Q: The target is ATP-dependent dethiobiotin synthetase BioD from Enterobacterales: MKNCWFITGTDTDAGKTVATCGLLQAAAQRGWRAAGYKPVASGAEMTAEGLRNRDGLLLQRYSLSGLHYAEINPLTFAEATSPHIVSQAENRPVTAQAMSAGLQHLKTKADWIAVEGAGGWFTPLGEGFLYPEWVIREQLPVILVVGMKLGCINHALLTAEAIQASGQVLAAG

The starting antibody Fv, numbered sequentially along each chain, is: VH: QVQLVQSGAEVKKPGSSVKVSCKASGYSISADYMHWVRQAPGQGLEWIGYIDLEFGKLEYNQNFKDKATITADESTNTAYMELSSLRSEDTAFYFCARQELALQYWGQGTTVTVSS VL: DIQLTQSPSSLSASVGDRVTMSCKSSQSLSGEDSDVNELAWYQQKPGKAPKLLIYWNSVLQSGVPSRFSGSGSGTDFTLTISSLQPEDIATYYCHQYLDGHTFGGGTKLEIK

A model of the two together, with the target as the first chain:
């Protein structure tokens, strides 16, 4: 499947999630079976339905119907600290294998996937394991969110097709 | 913490029915799939079916389609499985299990014994 | 209608041994355009409910010791215990959830 993108940001989580949800909505309007994927999330809150991260819930809402939360966000941590610290403290290591397996699982249900990062591009995920290493291993084209406006969804979708062809980082504002 | 507590053991006569309950605590039964699994004495595990309240789905193993009825009550956070027209070969342990990605949480099991 | 065949049906090993057991499916457990296999492994001790060990063939469930691992792909799968411990006495089941749900017949593991 060629419609799988990694969304990262320069300095704000709200910008990444808003942009990812806009891309999911635009893909769905064009007839794609779109899903958001946030493999690793921290700062989650305990709810009646289990541990939930706000970004993960938004991605679930804007994804195709029938995806349960754990399919969107399999590695969820309560403390609002970096993934490598909280995962060690909870003895729940973040591995490239788990992140990749979750992505491949979503490919069985979706034909358009937006993967939302955690923190910035060089976010540590574990001992000697940085987020870009996984993104490169999965060969994901990268979208860099820079002050993206919601009203530019058509432009963002056309730009996403161009990035898909080349793997270039696109700044949007 | 997530817990699944099932109703107690049942002894039933052939031809009757039984309803096994599975009360969840620590999470809502509407959050993910609730499965039922059977294990006859000395035998392996056999999948019966699931209910998915979030998306309104029910699925049954074909072998149990005319035997089992799975329901749930969100207000009491309890799932149910009813077995009809009981026969001696329905004697087994019956488990409920919650699926997040696979079957992560299991009830303690309910013994159903069918004898005359 | 996916069938799972586990072998051997029983085995004995000594504490510290590397133990392997097999699960074979009648058809591939990977989805279209997917490298993940929708297979899980469970441990069941006598009189207890099963306990999830591994899901997606190779991903270790939280709280499960790292001596457990899953490998294989397509139709042939292996559960490995790298150094057998006394508490590993159990029956082990594989489970596919690609299309419907099926359990293997189990492998009973005993300590010599």

A: All structures and binding effects here are model predictions, with no assay behind them.

Q: The first round changes VH glutamate 100 to serine and VL glutamate 38 to phenylalanine. Do you estimate that this strengthens, weakens or preserves binding?

A: Weakens it greatly, by this estimate. VL Glu38 hydrogen-bonds to target His105, while VH Glu100 only grazes target Ala70. The variant has no reliable pose. Phenylalanine cannot make that bond, which may contribute, but either edit could be responsible. Neither is kept.

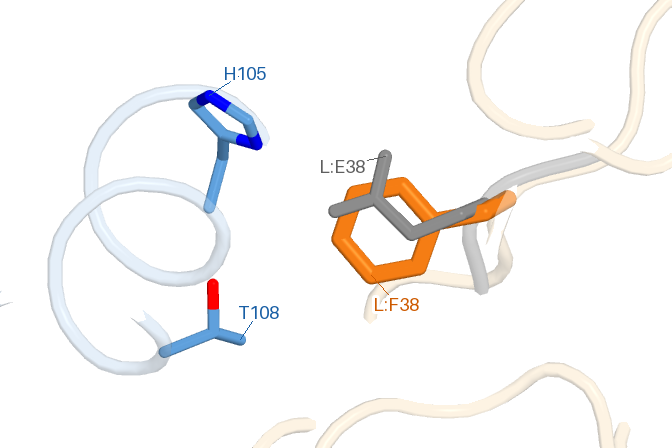
VL glutamate 38 to phenylalanine, with the old side chain gray, the new one orange, and target His105 and Thr108 blue. Here and below, any dashes link polar atoms that lie close in one sampled model; the text follows the consensus of the predictions, so the two can differ.

Q: Does VH tyrosine 27 to tryptophan give a stronger or weaker binder than the parent sequence?

A: Neither, it is predicted to be about on par. Tyrosine brushes target Ala48, while the larger ring rests against target Glu49 and Gly50. Extra contact with this loop apparently adds little, and the edit is dropped.

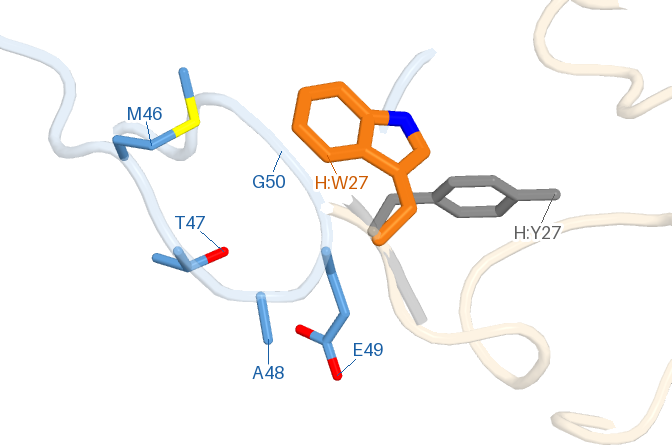
VH tyrosine 27 to tryptophan, near target Ala48, Glu49 and Gly50.

Q: Classify VL serine 34 to leucine as affinity-enhancing, affinity-reducing or neutral.

A: Affinity-enhancing, as modelled. This CDR-L1 residue trades a hydrogen bond to the backbone of target Gln104 for packing against Lys107 and Thr108 on the same helix. VL Asp35 also loses its packing against Gln104. Covering the nonpolar parts of lysine and threonine probably outweighs these losses. The variant becomes the parent sequence.

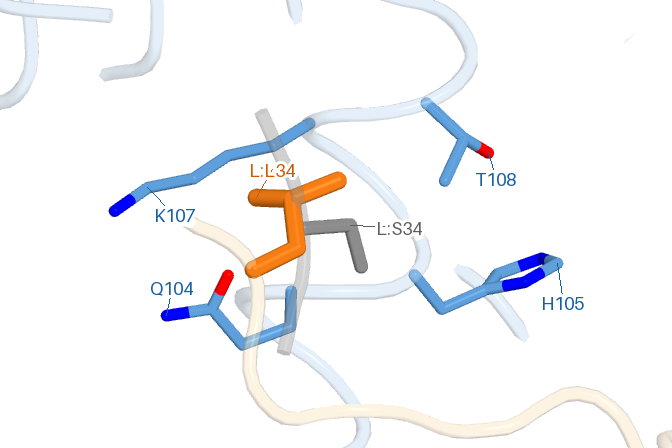
VL serine 34 to leucine, near target Gln104, Lys107 and Thr108.

Q: I need a binder at least as good as the parent sequence. Does VH phenylalanine 55 to leucine with VL leucine 34 to glycine clear that bar?

A: No, it is predicted to fall far short. VH Phe55 lies against the target loop of Gly66, Leu67 and His68, and VL Leu34 against the target helix. Both edits remove packing surface, which may be why no dependable pose emerges.

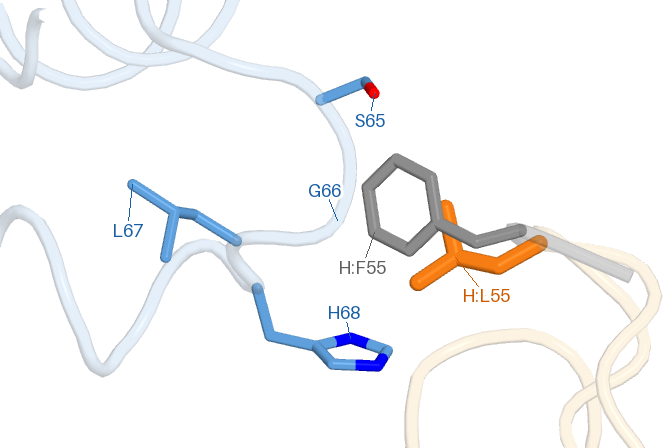
VH phenylalanine 55 to leucine, beside target Ser65 through His68.

Q: What is your estimate for VL aspartate 35 to serine with VL valine 59 to threonine?

A: Binding is expected to weaken. Either residue at VL 35 only skims target Gln104. VL Val59 sits against target Ala98, whereas threonine just grazes Ala98 and Ala101. A hydroxyl may suit these alanines less than a methyl does, though the edits are not separated.

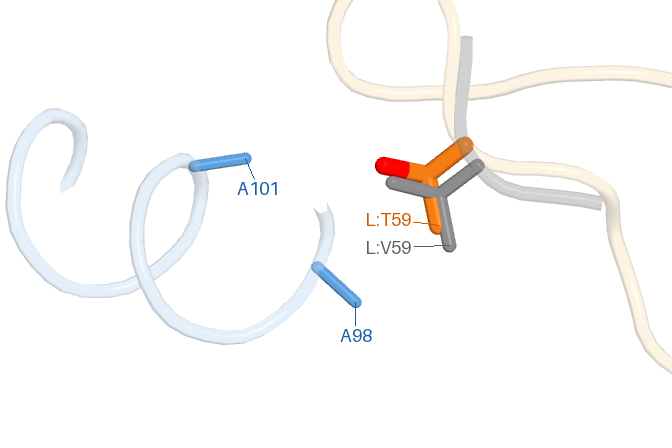
VL valine 59 to threonine, near target Ala98 and Ala101.

Q: Is the binder stronger or weaker with VH tyrosine 33 to tryptophan and VH aspartate 52 to asparagine?

A: Much weaker, in the prediction. Both original residues engage target His68, tyrosine by packing and aspartate by a hydrogen bond. The variant cannot be placed with confidence. A bulkier ring or an uncharged partner might disturb the fit around the histidine.

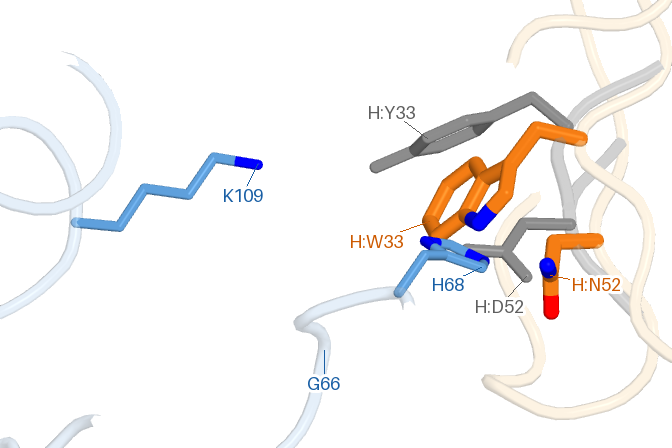
VH tyrosine 33 to tryptophan and aspartate 52 to asparagine, overlaid on the earlier pose near target Gly66, His68 and Lys109.

Q: How would you classify VL leucine 34 to histidine with VL valine 59 to methionine?

A: Strongly affinity-reducing, as computed. Leucine meets target Lys107 and Thr108, and valine meets target Ala98, but the replacements yield no trustworthy pose. Histidine is more polar and methionine longer, so either could spoil the packing.

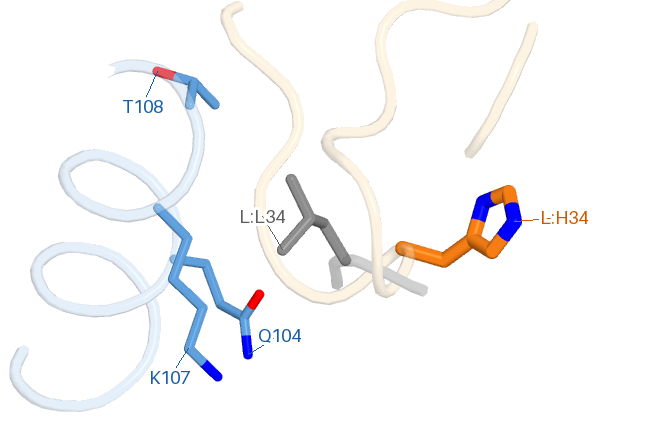
VL leucine 34 to histidine, overlaid on the earlier pose near target Gln104, Lys107 and Thr108.

Q: Does VH alanine 102 to leucine with VL leucine 34 to serine at least match the parent sequence?

A: No, its predicted binding falls far below. The pose becomes uncertain, and the leucine that meets target Lys107 and Thr108 is gone. Yet the starting design docks with serine there, which casts suspicion on VH Leu102. The alanine it replaces has no consistent target contact, so the harm may be indirect.

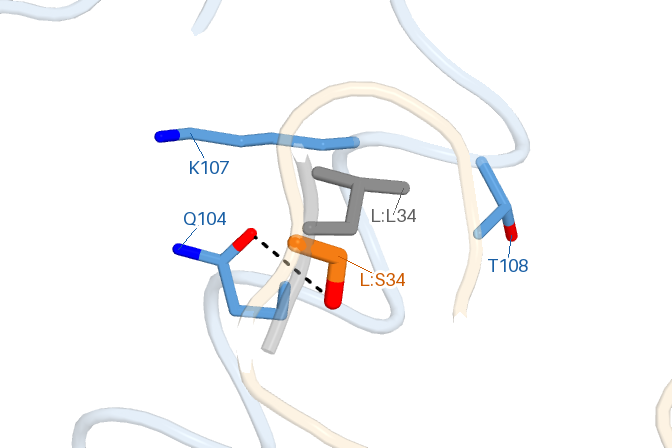
VL leucine 34 to serine, near target Gln104, Lys107 and Thr108.

Q: This round changes VH aspartate 52 to histidine and VL glutamate 38 to histidine. Does that strengthen, weaken or preserve binding?

A: Weakens it sharply, by this estimate. VH Asp52 hydrogen-bonds to target His68, and VL Glu38 to target His105. No convincing pose remains. Carboxylates are good partners for histidine, and the new rings may lack the charge or geometry to substitute.

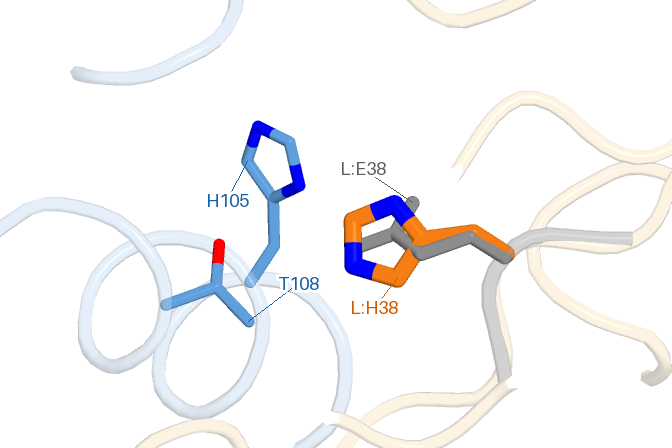
VL glutamate 38 to histidine, overlaid on the earlier pose near target His105 and Thr108.

Q: Stronger or weaker with VH alanine 31 to serine and VH phenylalanine 55 to serine?

A: Far weaker, the model predicts. Alanine contacts target Glu49 and phenylalanine covers target Gly66 through His68, while the variant's placement is unresolved. Losing the ring is a plausible cause, though it is again accompanied by another edit.

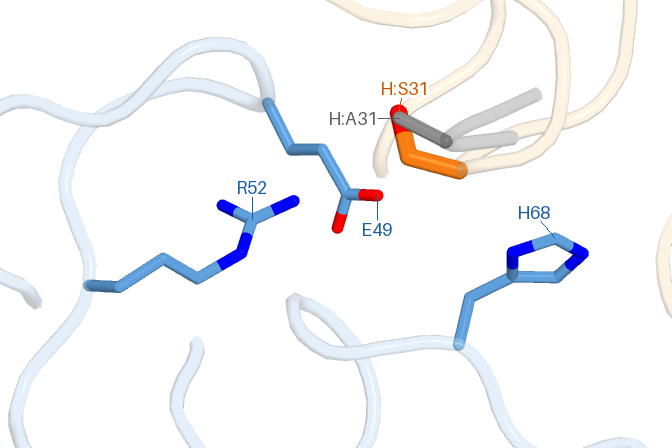
VH alanine 31 to serine, near target Glu49, Arg52 and His68.

Q: Classify VH phenylalanine 55 to tyrosine with VL glutamate 38 to phenylalanine.

A: Affinity-reducing, as modelled. VH Tyr55 keeps the loop contacts, reaches target Ser65 and hydrogen-bonds to the backbone of target Leu67. VL Phe38 lies against target His105 and Thr108 but gives up the bond to His105, and VH Glu54 loses its packing with target His68. The losses seem to outweigh the gains, so the parent sequence stays.

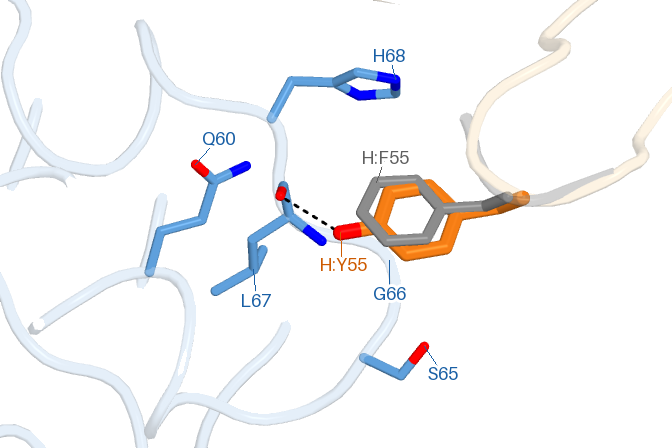
VH phenylalanine 55 to tyrosine, near target Gln60 and Ser65 through His68.

Q: Does VH serine 28 to glutamate with VL serine 62 to tryptophan meet the bar set by the parent sequence?

A: Yes, it roughly matches it in predicted binding. VH Glu28 keeps the backbone hydrogen bond with target Ala48, which needs no particular side chain, and adds packing against Ala48 and Glu49. VL Trp62 leans on target Arg92, which serine hardly reaches. The added contacts bring no clear benefit, and neither edit is kept.

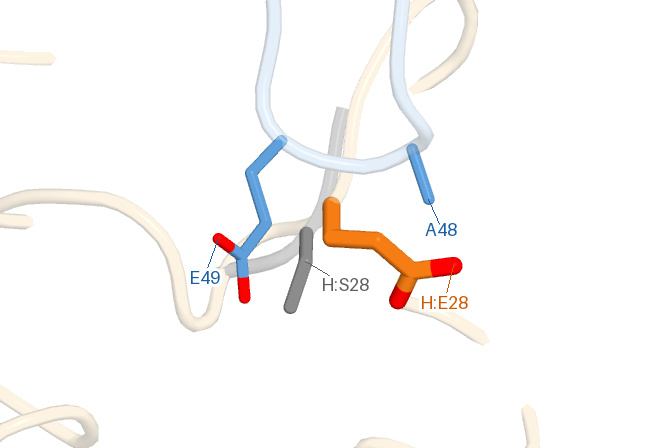
VH serine 28 to glutamate, near target Ala48 and Glu49.

Q: What do you estimate for VH tyrosine 33 to glycine with VL tryptophan 56 to glutamine?

A: A large loss in predicted binding. The tyrosine rests on target His68, and the tryptophan spans target Ala101, Gly102 and His105. No credible pose survives, perhaps because aromatic packing is removed at both the loop and the helix.

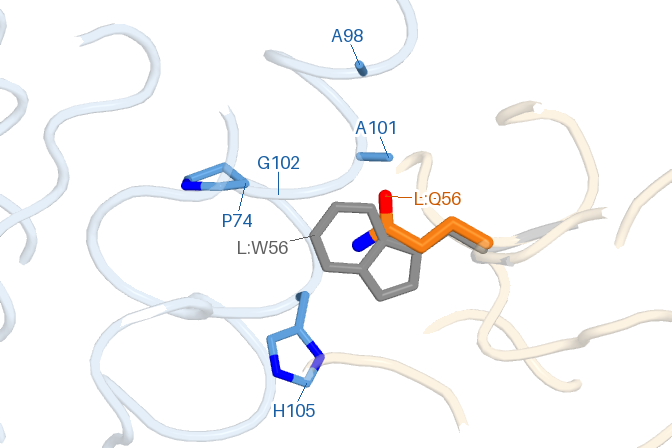
VL tryptophan 56 to glutamine, overlaid on the earlier pose near target Ala101, Gly102 and His105.

Q: Is VH phenylalanine 55 to tyrosine with VL glutamate 38 to tyrosine stronger or weaker than the parent sequence?

A: Stronger, by prediction, and both edits carry forward. VH Tyr55 again adds a bond to the backbone of target Leu67. VL Tyr38, like glutamate, both hydrogen-bonds to and presses against target His105, and VL Glu32 gains contact with target Thr108. Only the hydroxyl at VL 38 distinguishes this from the earlier Tyr55 and Phe38 variant, suggesting that its hydrogen bond matters. The contribution of VH Tyr55 alone remains unknown.

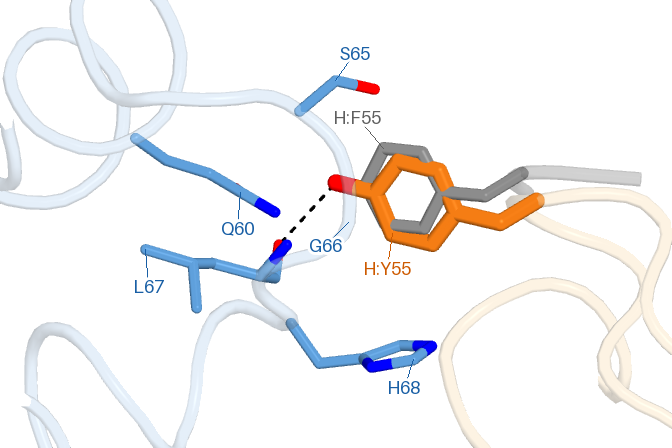
VH phenylalanine 55 to tyrosine, beside target Gln60 and Ser65 through His68.

Q: How do you classify VH alanine 31 to valine with VL tryptophan 56 to phenylalanine?

A: Affinity-enhancing, as computed, and both edits are kept. VH Val31 retains the contact with target Glu49. VL Phe56 stays against target Ala101 and His105 but gives up Gly102. Valine may fill space better, or the smaller ring may fit more easily, but the contacts do not explain the gain.

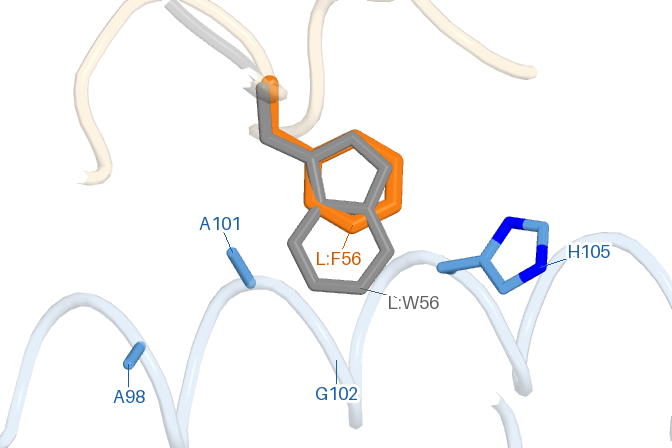
VL tryptophan 56 to phenylalanine, near target Ala101, Gly102 and His105.

Q: Which design is best overall?

A: The one carrying VH Val31 and Tyr55 with VL Leu34, Tyr38 and Phe56. It has a confidently modelled interface and is predicted to bind far better than the start: VH: QVQLVQSGAEVKKPGSSVKVSCKASGYSISVDYMHWVRQAPGQGLEWIGYIDLEYGKLEYNQNFKDKATITADESTNTAYMELSSLRSEDTAFYFCARQELALQYWGQGTTVTVSS VL: DIQLTQSPSSLSASVGDRVTMSCKSSQSLSGEDLDVNYLAWYQQKPGKAPKLLIYFNSVLQSGVPSRFSGSGSGTDFTLTISSLQPEDIATYYCHQYLDGHTFGGGTKLEIK

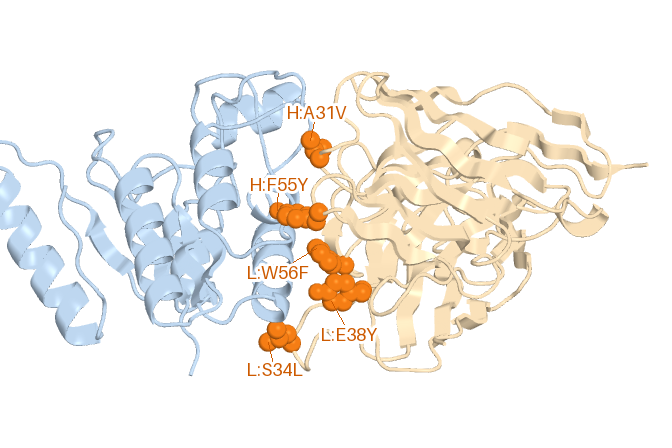
The final complex, with the target pale blue, the binder pale orange and the changed side chains as orange spheres.

Q: What does this target want from a binder?

A: The predictions favor aromatic packing and hydrogen bonds around target His68 and His105. At the His68 loop, that means VH Tyr33, Asp52 and a ring at VH 55, where tyrosine can also bond to the backbone. At the His105 helix, it means a ring at VL 56 and a hydrogen-bonding residue at VL 38, where tyrosine also bonds to target Thr108 in the final design. Nonpolar side chains complete the fit: VL Leu34 against target Lys107 and Thr108, VL Val59 against target Ala98, and VH Val31 and Leu101 against target Glu49 and Ala70, respectively.

Judging from paired edits, the predictions disfavor removing those rings, replacing VH Asp52, losing the bond to His105, putting polar residues at VL 34 or 59, and enlarging VH Ala102. Extra bulk at VH 27, VH 28 or VL 62 adds contact without a predicted gain.